# Designing a minibinder for a methyltransferase surface

How can a small helical protein cover the nonpolar side chains and exposed backbone of an enzyme while accommodating the charges around them? That is the problem posed by this class I SAM-dependent methyltransferase from the Terrabacteria group. All structures and effects on binding described here come from computational prediction, not from laboratory tests.

Target sequence: MLDLGFGTAALTARLCEAGCEIFGQDFSGRMVEIAREKMPGAHLYQGDLADGLVPELGGRTYDAIVATYSLHHLDDARKAALILELTGLLAPKGCIHIGDVAFETRADLEACRRLVGDAWDTDEVYFVCDELRPLLPGLTFERASFCAGVITIPSAQER

Starting 75-residue minibinder: MSESIRELLLREMRKIVKIESEIEKASPEAREEWKRIKKEDPDTARKILQSASAEAGLALFEEVFRERIRRRRRR

The two are predicted to dock like this:
Amino acid sequence: MLDLGFGTAALTARLCEAGCEIFGQDFSGRMVEIAREKMPGAHLYQGDLADGLVPELGGRTYDAIVATYSLHHLDDARKAALILELTGLLAPKGCIHIGDVAFETRADLEACRRLVGDAWDTDEVYFVCDELRPLLPGLTFERASFCAGVITIPSAQER
Amino acid sequence: MSESIRELLLREMRKIVKIESEIEKASPEAREEWKRIKKEDPDTARKILQSASAEAGLALFEEVFRERIRRRRRR
């Protein structure tokens, strides 16, 4: 499986202990060091997702791709481009799972913005599932809170 | 294992949301310092959010917050 922005690898180390082969990218060299100590056999690389995947990660397919709270720094165009690239790396029956600040509709985003008020971070761009769905058939969303959730995108080969 | 990757990720997201919500409710100073930590020291922000529990993450934030405020008051 592939983890994008794995940080301290809190989630991914559990999958590694369960027997998953781990691949990952994080922009922080310190996080790569921490994660390598937890998962010595993992294939972990330093790279900024704004620059796309490092070449070492692109020549293979993955049964699962995850990103936890790591994509809200990308603008809408970069989010869409990255996710489309990732769908091309999925194995048959594979899925992408994204946990982030995310909303089913633009109206839900605006409701959250009004509730949050001055705490709203104008430097970040959040997911709106209805705007992504035309590009990503089969996309599903499960709410974790008023202002966050998990997006699941199946392999393009799943019909 | 019976728990899917999606379910693990949902639990992780609920923890992260809880940590940020509690920081932002604590005080205007805590909210503003959290924004600074995320920009200036994203590694520490990730350690806080990826703590073993929301309680552990909040405890780490309080430690970091007190140290950063103390350093500014000495200047």
């Amino acid at each position: 499986m592939l983890d994008l922005g794995f940080g301290t690898a809190a989630l991914t180390a559990r999958l590694c202990e369960a027997g998953c082969e781990i691949f990952g990218q994080d922009f922080s060299g310190r996080m790569v060091e921490i994660a390598r100590e937890k998962m010595p056999g993992a294939h972990l690389y330093q790279g900024d997702l704004a620059d796309g995947l490092v070449p070492e990660l692109g020549g293979r397919t993955y049964d699962a791709i995850v990103a936890t709270y790591s994509l809200h720094h990308l603008d809408d165009a970069r989010k869409a481009a990255l996710i489309l690239e990732l769908t091309g790396l999925l194995a048959p029956k594979g899925c992408i799972h994204i946990g982030d600040v995310a909303f089913e509709t633009r109206a839900d985003l605006e409701a959250c913005r009004r509730l949050v008020g001055d705490a709203w971070d104008t430097d970040e761009v959040y997911f709106v599932c209805d705007e992504l769905r035309p590009l990503l058939p089969g996309l599903t969303f499960e709410r974790a809170s008023f202002c966050a959730g998990v997006i699941t995108i199946p392999s393009a080969q799943e019909r | 294992m019976s728990e899917s990757i999606r379910e693990l990720l949902l639990r992780e997201m609920r923890k992260i949301v809880k940590i940020e919500s509690e920081i932002e409710k604590a005080s205007p100073e805590a909210r503003e310092e959290w924004k600074r930590i995320k920009k200036e020291d994203p590694d520490t922000a990730r350690k806080i959010l990826q703590s073993a529990s929301a309680e552990a993450g909040l405890a780490l934030f309080e430690e970091v917050f007190r140290e950063r405020i103390r350093r500014r008051r000495r200047r």

Each design is compared with the parent sequence, the best one so far. Edited residues belong to the binder, and the partners they touch belong to the target. Edits come in groups, so explanations are inferences.

## The contact faces of helices 1 and 3

Binder Leu10 lies against the target's Glu142, Ala144 and Val150, Glu20 hydrogen-bonds to Tyr69, and Lys47 sits near the like-charged Arg30. Would p.Leu10Lys + p.Glu20Gln + p.Lys47Ile + p.Arg75Gln bind less well than the parent sequence?

No, it is predicted to bind better, and all four edits are carried forward. Lys10 adds a salt bridge to Glu142 while keeping the nonpolar contacts, and Ile47 trades repulsion for contact with Met31. Gln20 keeps the hydrogen bond, and position 75 stays off the interface. Better charge matching is a plausible reason.

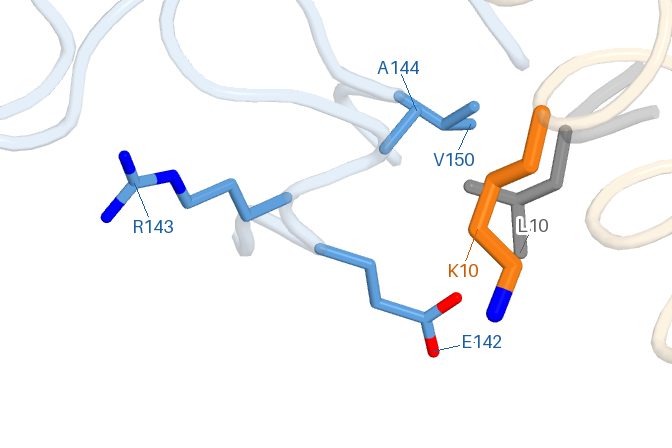
The p.Leu10Lys edit beside target Glu142, Ala144 and Val150, with the old side chain gray, the new one orange and target residues blue. In every panel, a dashed line is a polar contact in that particular model; a bond that most other predictions lack is treated as absent in the text.

Binder Arg6 pairs with Glu142, Leu9 nestles among Leu11, Thr68, His97 and Val150, and Asp43 hydrogen-bonds to Ser28. Does p.Arg6Leu + p.Leu9Ser + p.Asp43Tyr + p.Thr44Gln compromise binding?

Yes, severely, in the prediction. The salt bridge and the Ser28 bond disappear, and Ser9 touches only Leu15. A small polar side chain probably fills leucine's place poorly.

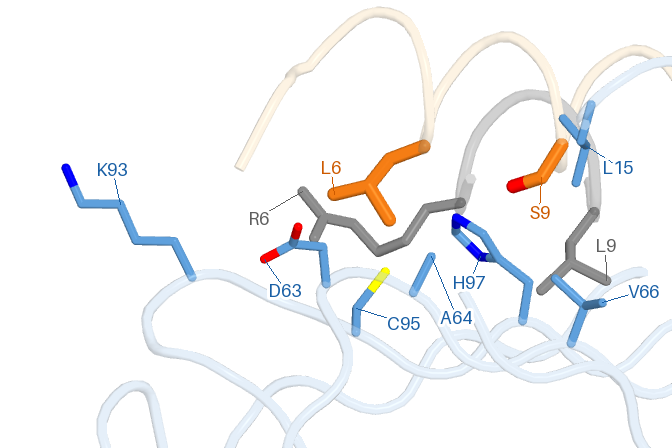
The p.Arg6Leu and p.Leu9Ser edits near target Leu15, Cys95 and His97, with the old binder laid onto the new pose.

Binder Lys10 and Lys39 pair with Glu142 and Asp123, while Gln50 hydrogen-bonds to the target loop at Phe6 and Thr8. Is p.Ser2Gln + p.Lys10Phe + p.Lys39His + p.Gln50Leu affinity-enhancing, affinity-reducing or affinity-neutral?

Strongly affinity-reducing, as modelled. Both salt bridges go, and Leu50 rests on Thr68 with no polar group to offer the loop. Nonpolar contact apparently cannot replace these interactions.

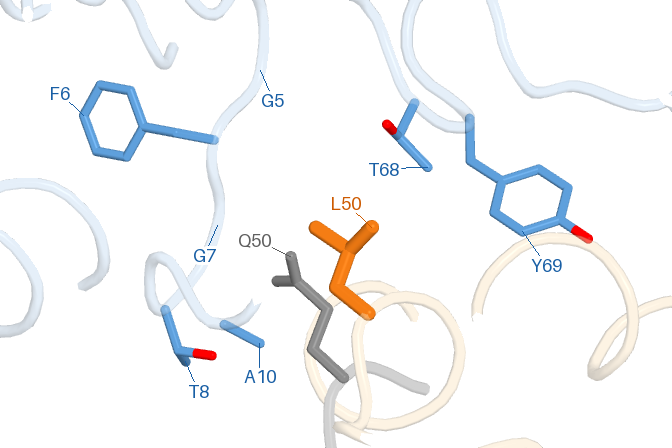
The p.Gln50Leu edit near target Phe6, Thr8 and Thr68.

Binder Arg6 meets His97 and Glu142, Glu12 touches Thr68, Glu24 touches Ala119, and Ile48 has no steady partner. Which word fits binding by p.Arg6Lys + p.Glu12Arg + p.Glu24Asn + p.Ile48Val: stronger or weaker?

Neither; it is predicted to be about equal, and the parent sequence stays. Lys6 preserves the salt bridge and Asn24 the Ala119 contact, which may explain the tolerance. Arg12 gains a hydrogen bond to Thr68 without evident net benefit.

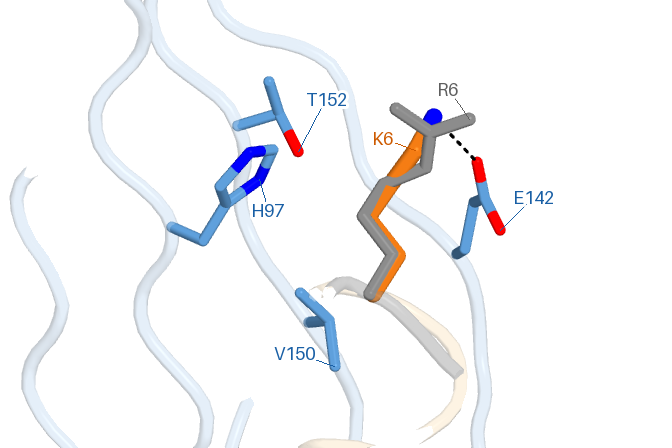
The p.Arg6Lys edit beside target His97 and Glu142.

Binder Leu9 covers the patch around His97, while Gln20 and Asp43 hydrogen-bond to Tyr69 and Ser28. Does p.Ser2Tyr + p.Leu9Met + p.Gln20Phe + p.Asp43Trp tend to improve or spoil binding?

It tends to spoil predicted binding. Met9 keeps leucine's partners and adds Ile98, but the aromatic rings at 20 and 43 forfeit both hydrogen bonds, which may be the cost.

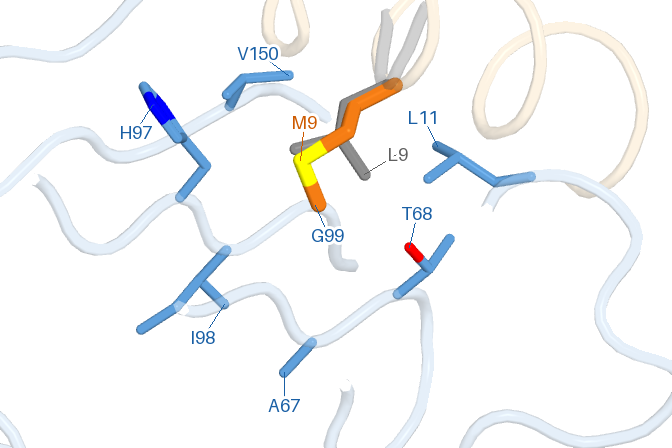
The p.Leu9Met edit among target Leu11, Thr68, His97, Ile98 and Val150.

In helix 3, binder Asp43 bonds to Ser28, Arg46 pairs with Asp26, and Ile47 leans on Met31; in helix 1, Val17 touches Cys147. Would p.Val17Phe + p.Asp43Gln + p.Arg46Gln + p.Ile47Glu bind more weakly or more strongly?

Far more weakly, the model suggests. Gln43 keeps the Ser28 bond and Glu47 pairs with Arg30, but Gln46 offers Asp26 only a neutral hydrogen bond, and Phe17 merely grazes Ser145. The lost charge at 46 may matter.

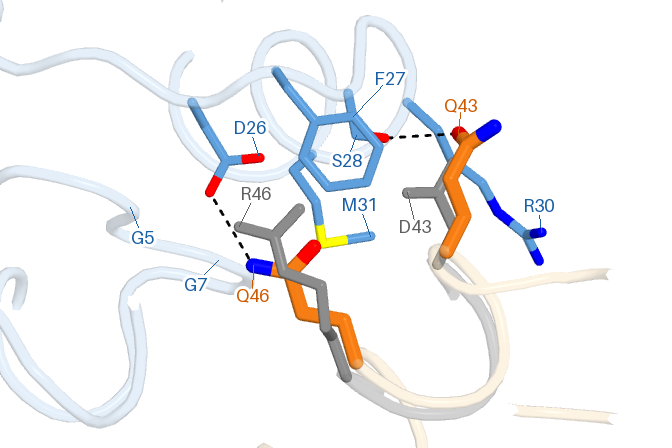
The p.Arg46Gln and p.Asp43Gln edits near target Asp26, Ser28 and Met31.

Binder Met13 lies against Tyr69, Gly99, Asp100 and Ala148, Val17 touches Cys147, and Gln50 bonds to Phe6 and Thr8. Would p.Met13Phe + p.Val17Ile + p.Asp41Glu + p.Gln50Ile bind less well than the parent sequence?

Yes, much less well, by prediction. Phe13 keeps methionine's partners and Ile17 meets Ala148, but Ile50 scarcely reaches the loop. As with leucine there, lost hydrogen bonds are a likely contributor.

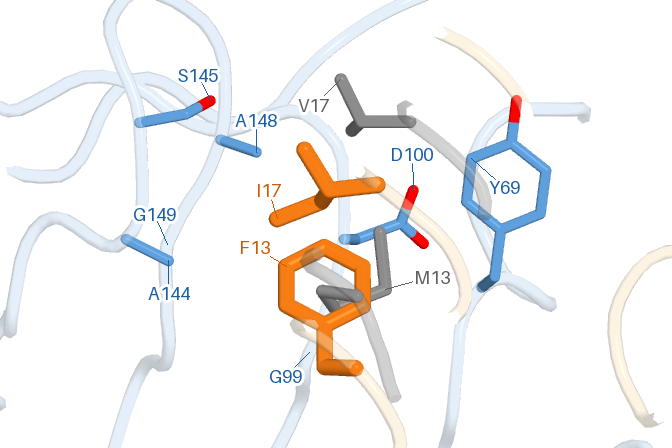
The p.Met13Phe and p.Val17Ile edits near target Tyr69, Gly99 and Ala148.

## Helix 1, helix 2 and the surrounding rim

Binder Ile5 rests on His97, while Leu8, Lys35 and Asp41 only brush Leu15, Asp118 and Arg30, respectively. Does p.Ile5Val + p.Leu8Asn + p.Lys35Arg + p.Asp41Glu compromise binding?

Yes, predicted binding falls sharply. Val5 loses His97, Asn8 and Glu41 have no steady partner, and Arg35 reaches Asp121. These modest contact changes do not explain so large a drop.

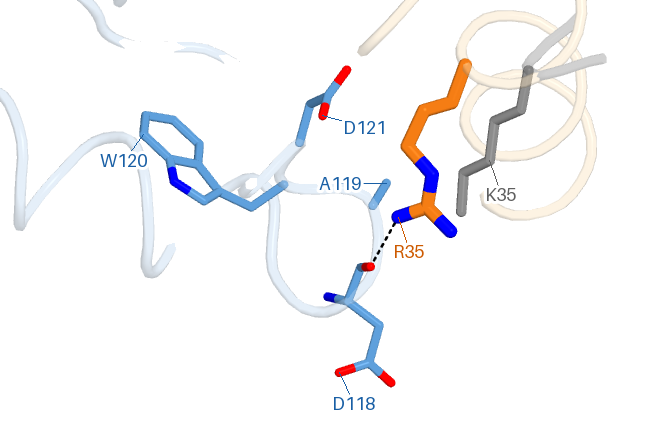
The p.Lys35Arg edit near target Asp118, Ala119 and Asp121.

Binder Glu12 touches Thr68, Met13 covers Gly99, Gln20 bonds to Tyr69, and Ile47 meets Met31. Is p.Glu12Asp + p.Met13Gln + p.Gln20Glu + p.Ile47Glu affinity-enhancing, affinity-reducing or affinity-neutral?

It is computed to be affinity-reducing. The pose shifts, and Asp12 and Glu20 lose contact. Gln13 bonds to the Gly149 backbone and Glu47 pairs with Arg30, but these gains seem not to repay the disturbance around Tyr69.

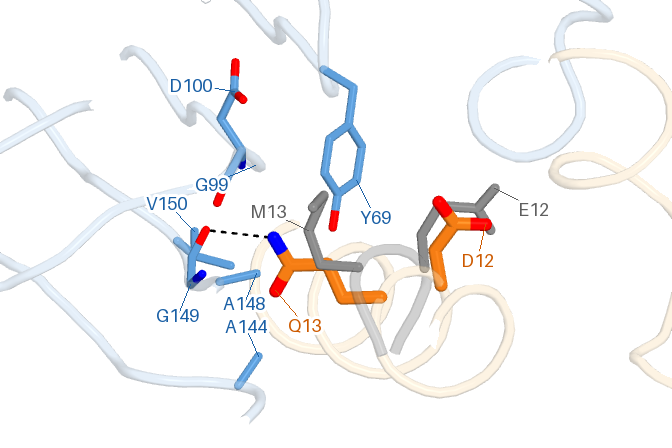
The p.Met13Gln and p.Glu12Asp edits near target Tyr69, Gly99 and Gly149.

Binder Leu9 occupies the His97 patch, while Ile16 and Leu49 both touch Tyr69. Is binding by p.Ser2Asp + p.Leu9Asn + p.Ile16Leu + p.Leu49Met stronger or weaker?

Much weaker, as predicted by the model. Asn9 keeps His97 and meets Leu15 but leaves Leu11, Thr68 and Val150. Leu16 leaves Tyr69, although Met49 stays there. Again, position 9 appears ill-suited to a polar residue.

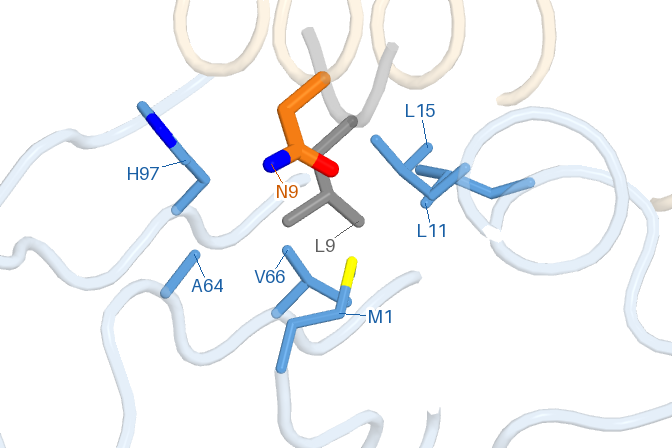
The p.Leu9Asn edit near target Leu11, Leu15 and His97, with the old binder laid onto the new pose.

Binder Glu12 touches Thr68, Lys38 pairs with Asp121, Asp43 bonds to Ser28, and Leu49 meets Tyr69. Does p.Glu12Ala + p.Lys38Ile + p.Asp43Glu + p.Leu49Ile improve or spoil binding?

It is expected to spoil it badly. Glu43 and Ile49 keep those partners, but the pose shifts and Ile38 lies against Tyr69 and His72. Losing the salt bridge may loosen helix 2 from the acidic loop.

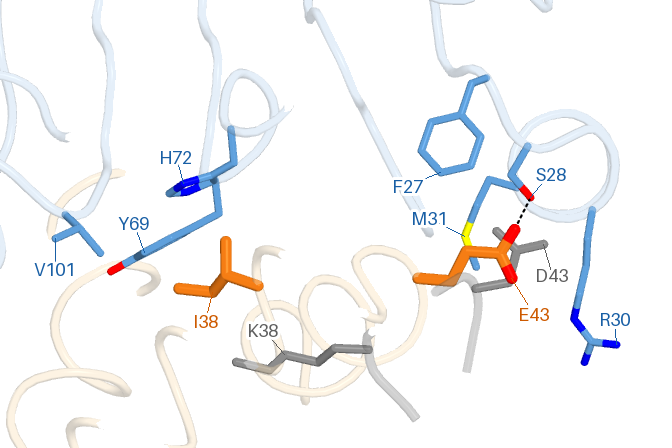
The p.Asp43Glu and p.Lys38Ile edits near target Ser28, Tyr69 and His72.

Binder Ser2 brushes His97 and Glu24 touches Ala119, while Ala52 and Arg74 have no steady partners. Would p.Ser2Pro + p.Glu24Asn + p.Ala52Pro + p.Arg74Gln bind more weakly or more strongly?

More strongly, the model suggests, and this becomes the parent sequence. Asn24 meets Val116 and Pro52 grazes Ala10; elsewhere, binder Met13 gains Ile98 and Val17 gains Ala148. The prolines might stiffen their loops, but the contacts do not settle the cause, and p.Glu24Asn also appeared in the neutral design.

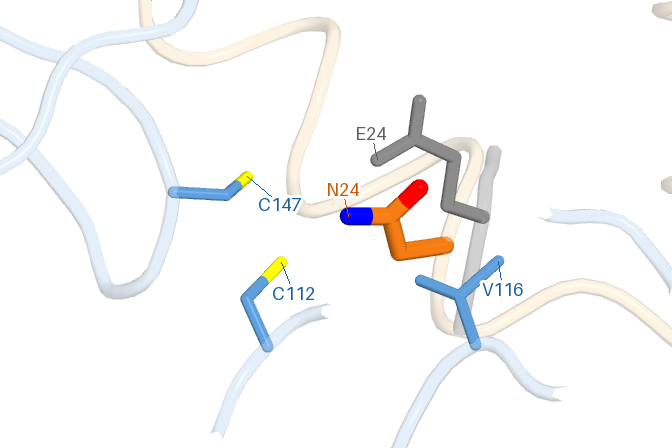
The p.Glu24Asn edit near target Cys112, Val116 and Cys147, with the old binder laid onto the new pose.

## The strand surface around target Gly99

Binder Met13 now spans Val66, His97, Ile98, Gly99 and Val150. Arg6 skims His97, and Arg31 and Lys35 bond to the backbone of Val116 and Asp118. Would p.Arg6Lys + p.Met13Gly + p.Arg31Ala + p.Lys35Arg bind less well than the parent sequence?

Yes, it is predicted to. Lys6 pairs with Glu142 in a shifted pose, but Gly13 hardly touches the target, and Ala31 and Arg35 lose contact. Glycine probably leaves a gap and may destabilize the helix.

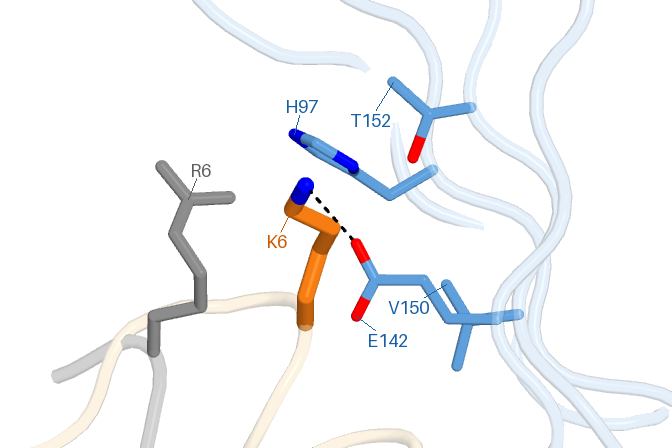
The p.Arg6Lys edit near target His97 and Glu142, with the old binder laid onto the new pose.

Binder Met1 touches Asp63 and Ala64, Met13 covers the strands, Val17 meets Tyr69 and Ala148, and Arg46 pairs with Asp26. Does p.Met1Gln + p.Met13Gln + p.Val17Ala + p.Arg46Glu compromise binding?

Yes, in the prediction. The pose moves, Gln1 and Ala17 make little or no contact, and Glu46 cannot pair with Asp26. Gln13 bonds to the Gly99 backbone, seemingly too little to offset the lost nonpolar cover and salt bridge.

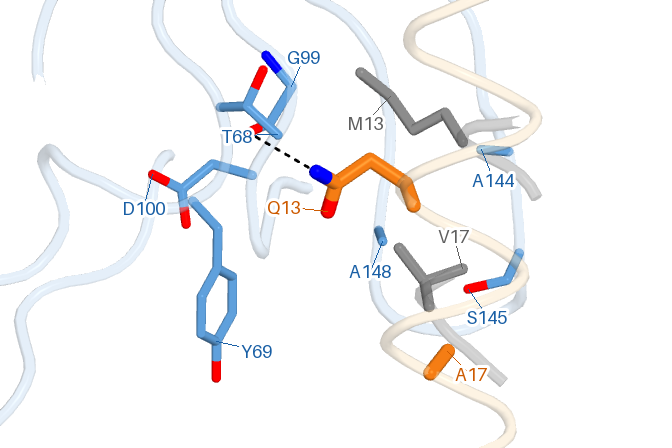
The p.Met13Gln and p.Val17Ala edits near target Tyr69, Gly99 and Ser145, with the old binder laid onto the new pose.

Binder Leu9 and Met13 share Val66 and His97, Arg31 bonds to Val116, and Leu49 touches Tyr69. Is p.Leu9Gly + p.Met13Tyr + p.Arg31Val + p.Leu49Ile affinity-enhancing, affinity-reducing or affinity-neutral?

Greatly affinity-reducing, as computed. In a shifted pose, Tyr13 bonds to the backbone of Asp100 and Val101, while Gly9 only skims Leu11 and Val31 loses its bond. Uncovering Val66 and His97 is probably costly.

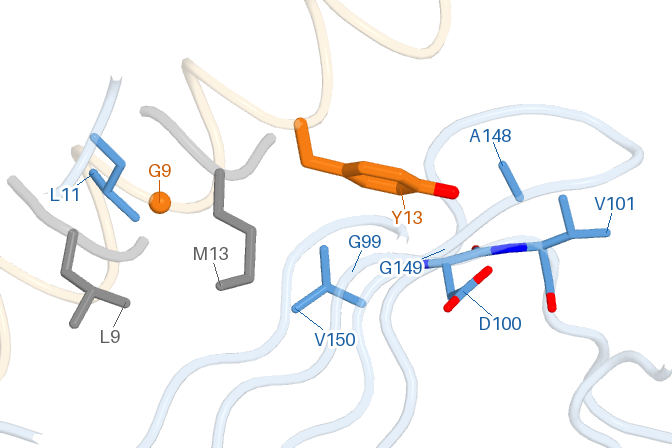
The p.Met13Tyr and p.Leu9Gly edits near target Leu11, Asp100 and Val101.

Binder Leu8 touches Leu15, Glu12 pairs with the target's Arg14, Met13 covers the strands, and Lys18 meets Ala144. Is binding by p.Leu8Pro + p.Glu12Tyr + p.Met13Ala + p.Lys18Arg stronger or weaker?

Weaker, the model predicts. The pose shifts, Tyr12 gives up the salt bridge, Ala13 reaches only Gly99, and Arg18 loses contact. Alanine likely underfills the site, and proline may distort helix 1.

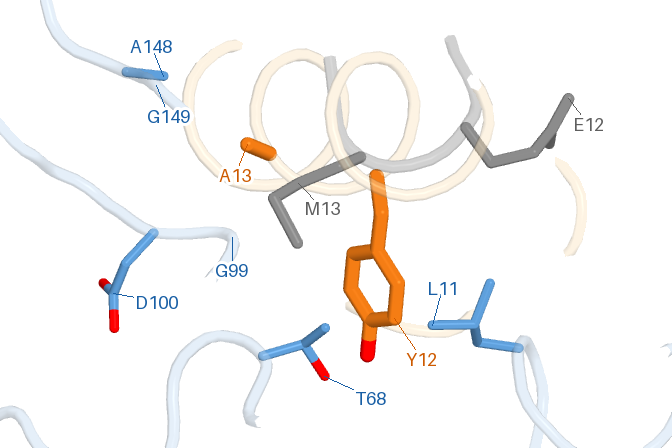
The p.Met13Ala and p.Glu12Tyr edits near target Thr68 and Gly99, with the old binder laid onto the new pose.

Binder Met13 covers the strands, Ser21 skims Ser145 and Cys147, Arg31 bonds to Val116, and Ile47 touches Thr8 and Met31. Does p.Met13Tyr + p.Ser21Leu + p.Arg31Ser + p.Ile47Tyr improve or spoil binding?

It spoils predicted binding severely. Tyr47 adds Ile34, but Leu21 finds no partner and Ser31 loses its bond. Tyr13 again reaches the Val101 backbone in a shifted pose, suggesting that its hydroxyl favors a different seating of the helix.

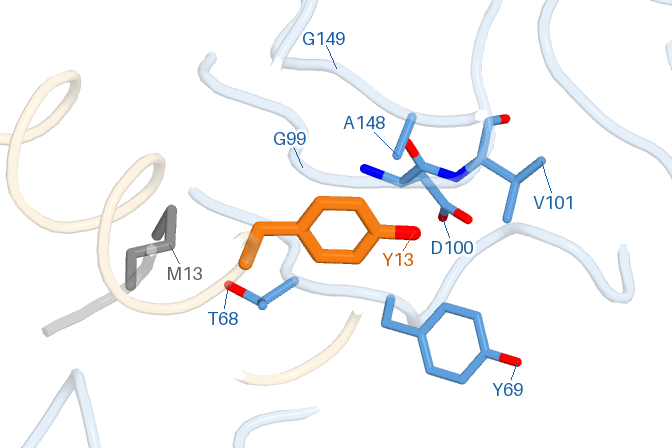
The p.Met13Tyr edit near target Tyr69, Asp100 and Val101, with the old binder laid onto the new pose.

Binder Met13 covers the strands, Arg31 and Asp43 bond to Val116 and Ser28, and Pro52 grazes Ala10. Would p.Met13Phe + p.Arg31Val + p.Asp43Gln + p.Pro52Val bind more weakly or more strongly?

More weakly, by prediction. Phe13 keeps all of methionine's partners, but the other edited residues lose contact, and binder Val17 leaves Tyr69. The missing hydrogen bonds may matter more than the ring.

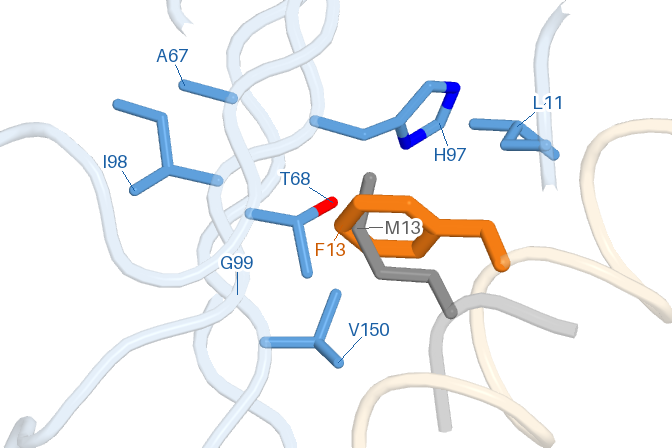
The p.Met13Phe edit among target His97, Ile98, Gly99 and Val150.

## The whole interface

The best design overall has a confidently modelled interface and is predicted to bind better than the start. It carries p.Ser2Pro + p.Leu10Lys + p.Glu20Gln + p.Glu24Asn + p.Lys47Ile + p.Ala52Pro + p.Arg74Gln + p.Arg75Gln.

Final sequence: MPESIRELLKREMRKIVKIQSEINKASPEAREEWKRIKKEDPDTARIILQSPSAEAGLALFEEVFRERIRRRRQQ

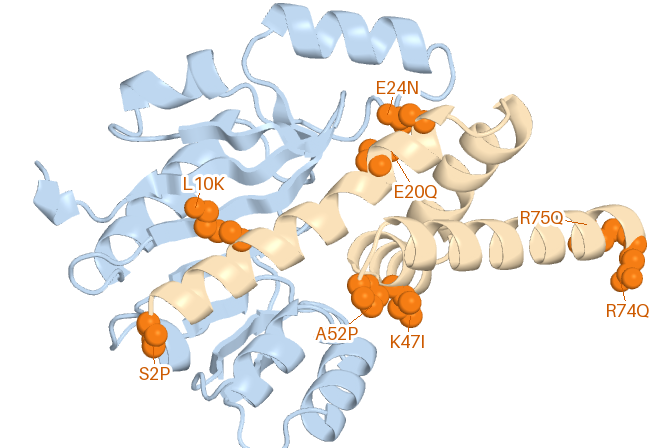
The final complex, with the target pale blue, the binder pale orange and side chains that differ from the start as orange spheres.

Although no edit is tested alone, the predictions favor a nonpolar center on helix 1: binder Leu9 and Met13 over the target's Val66, His97 and Gly99, with Val17 beside Tyr69. Around it they favor matched polar groups. Binder Lys38 and Lys39 face the acidic loop at Asp121 to Glu124, Arg46 pairs with Asp26, and Asp43 bonds to Ser28, while Arg31 and Gln50 bond to target backbone. Nonpolar Ile47 suits the target's Met31.

The predictions argue against small or polar residues at binder positions 9 and 13, tyrosine at 13, nonpolar replacements for Gln50, and removing the positive charge at 38 or 46. A new hydrogen bond or salt bridge is not enough when established contacts are lost elsewhere.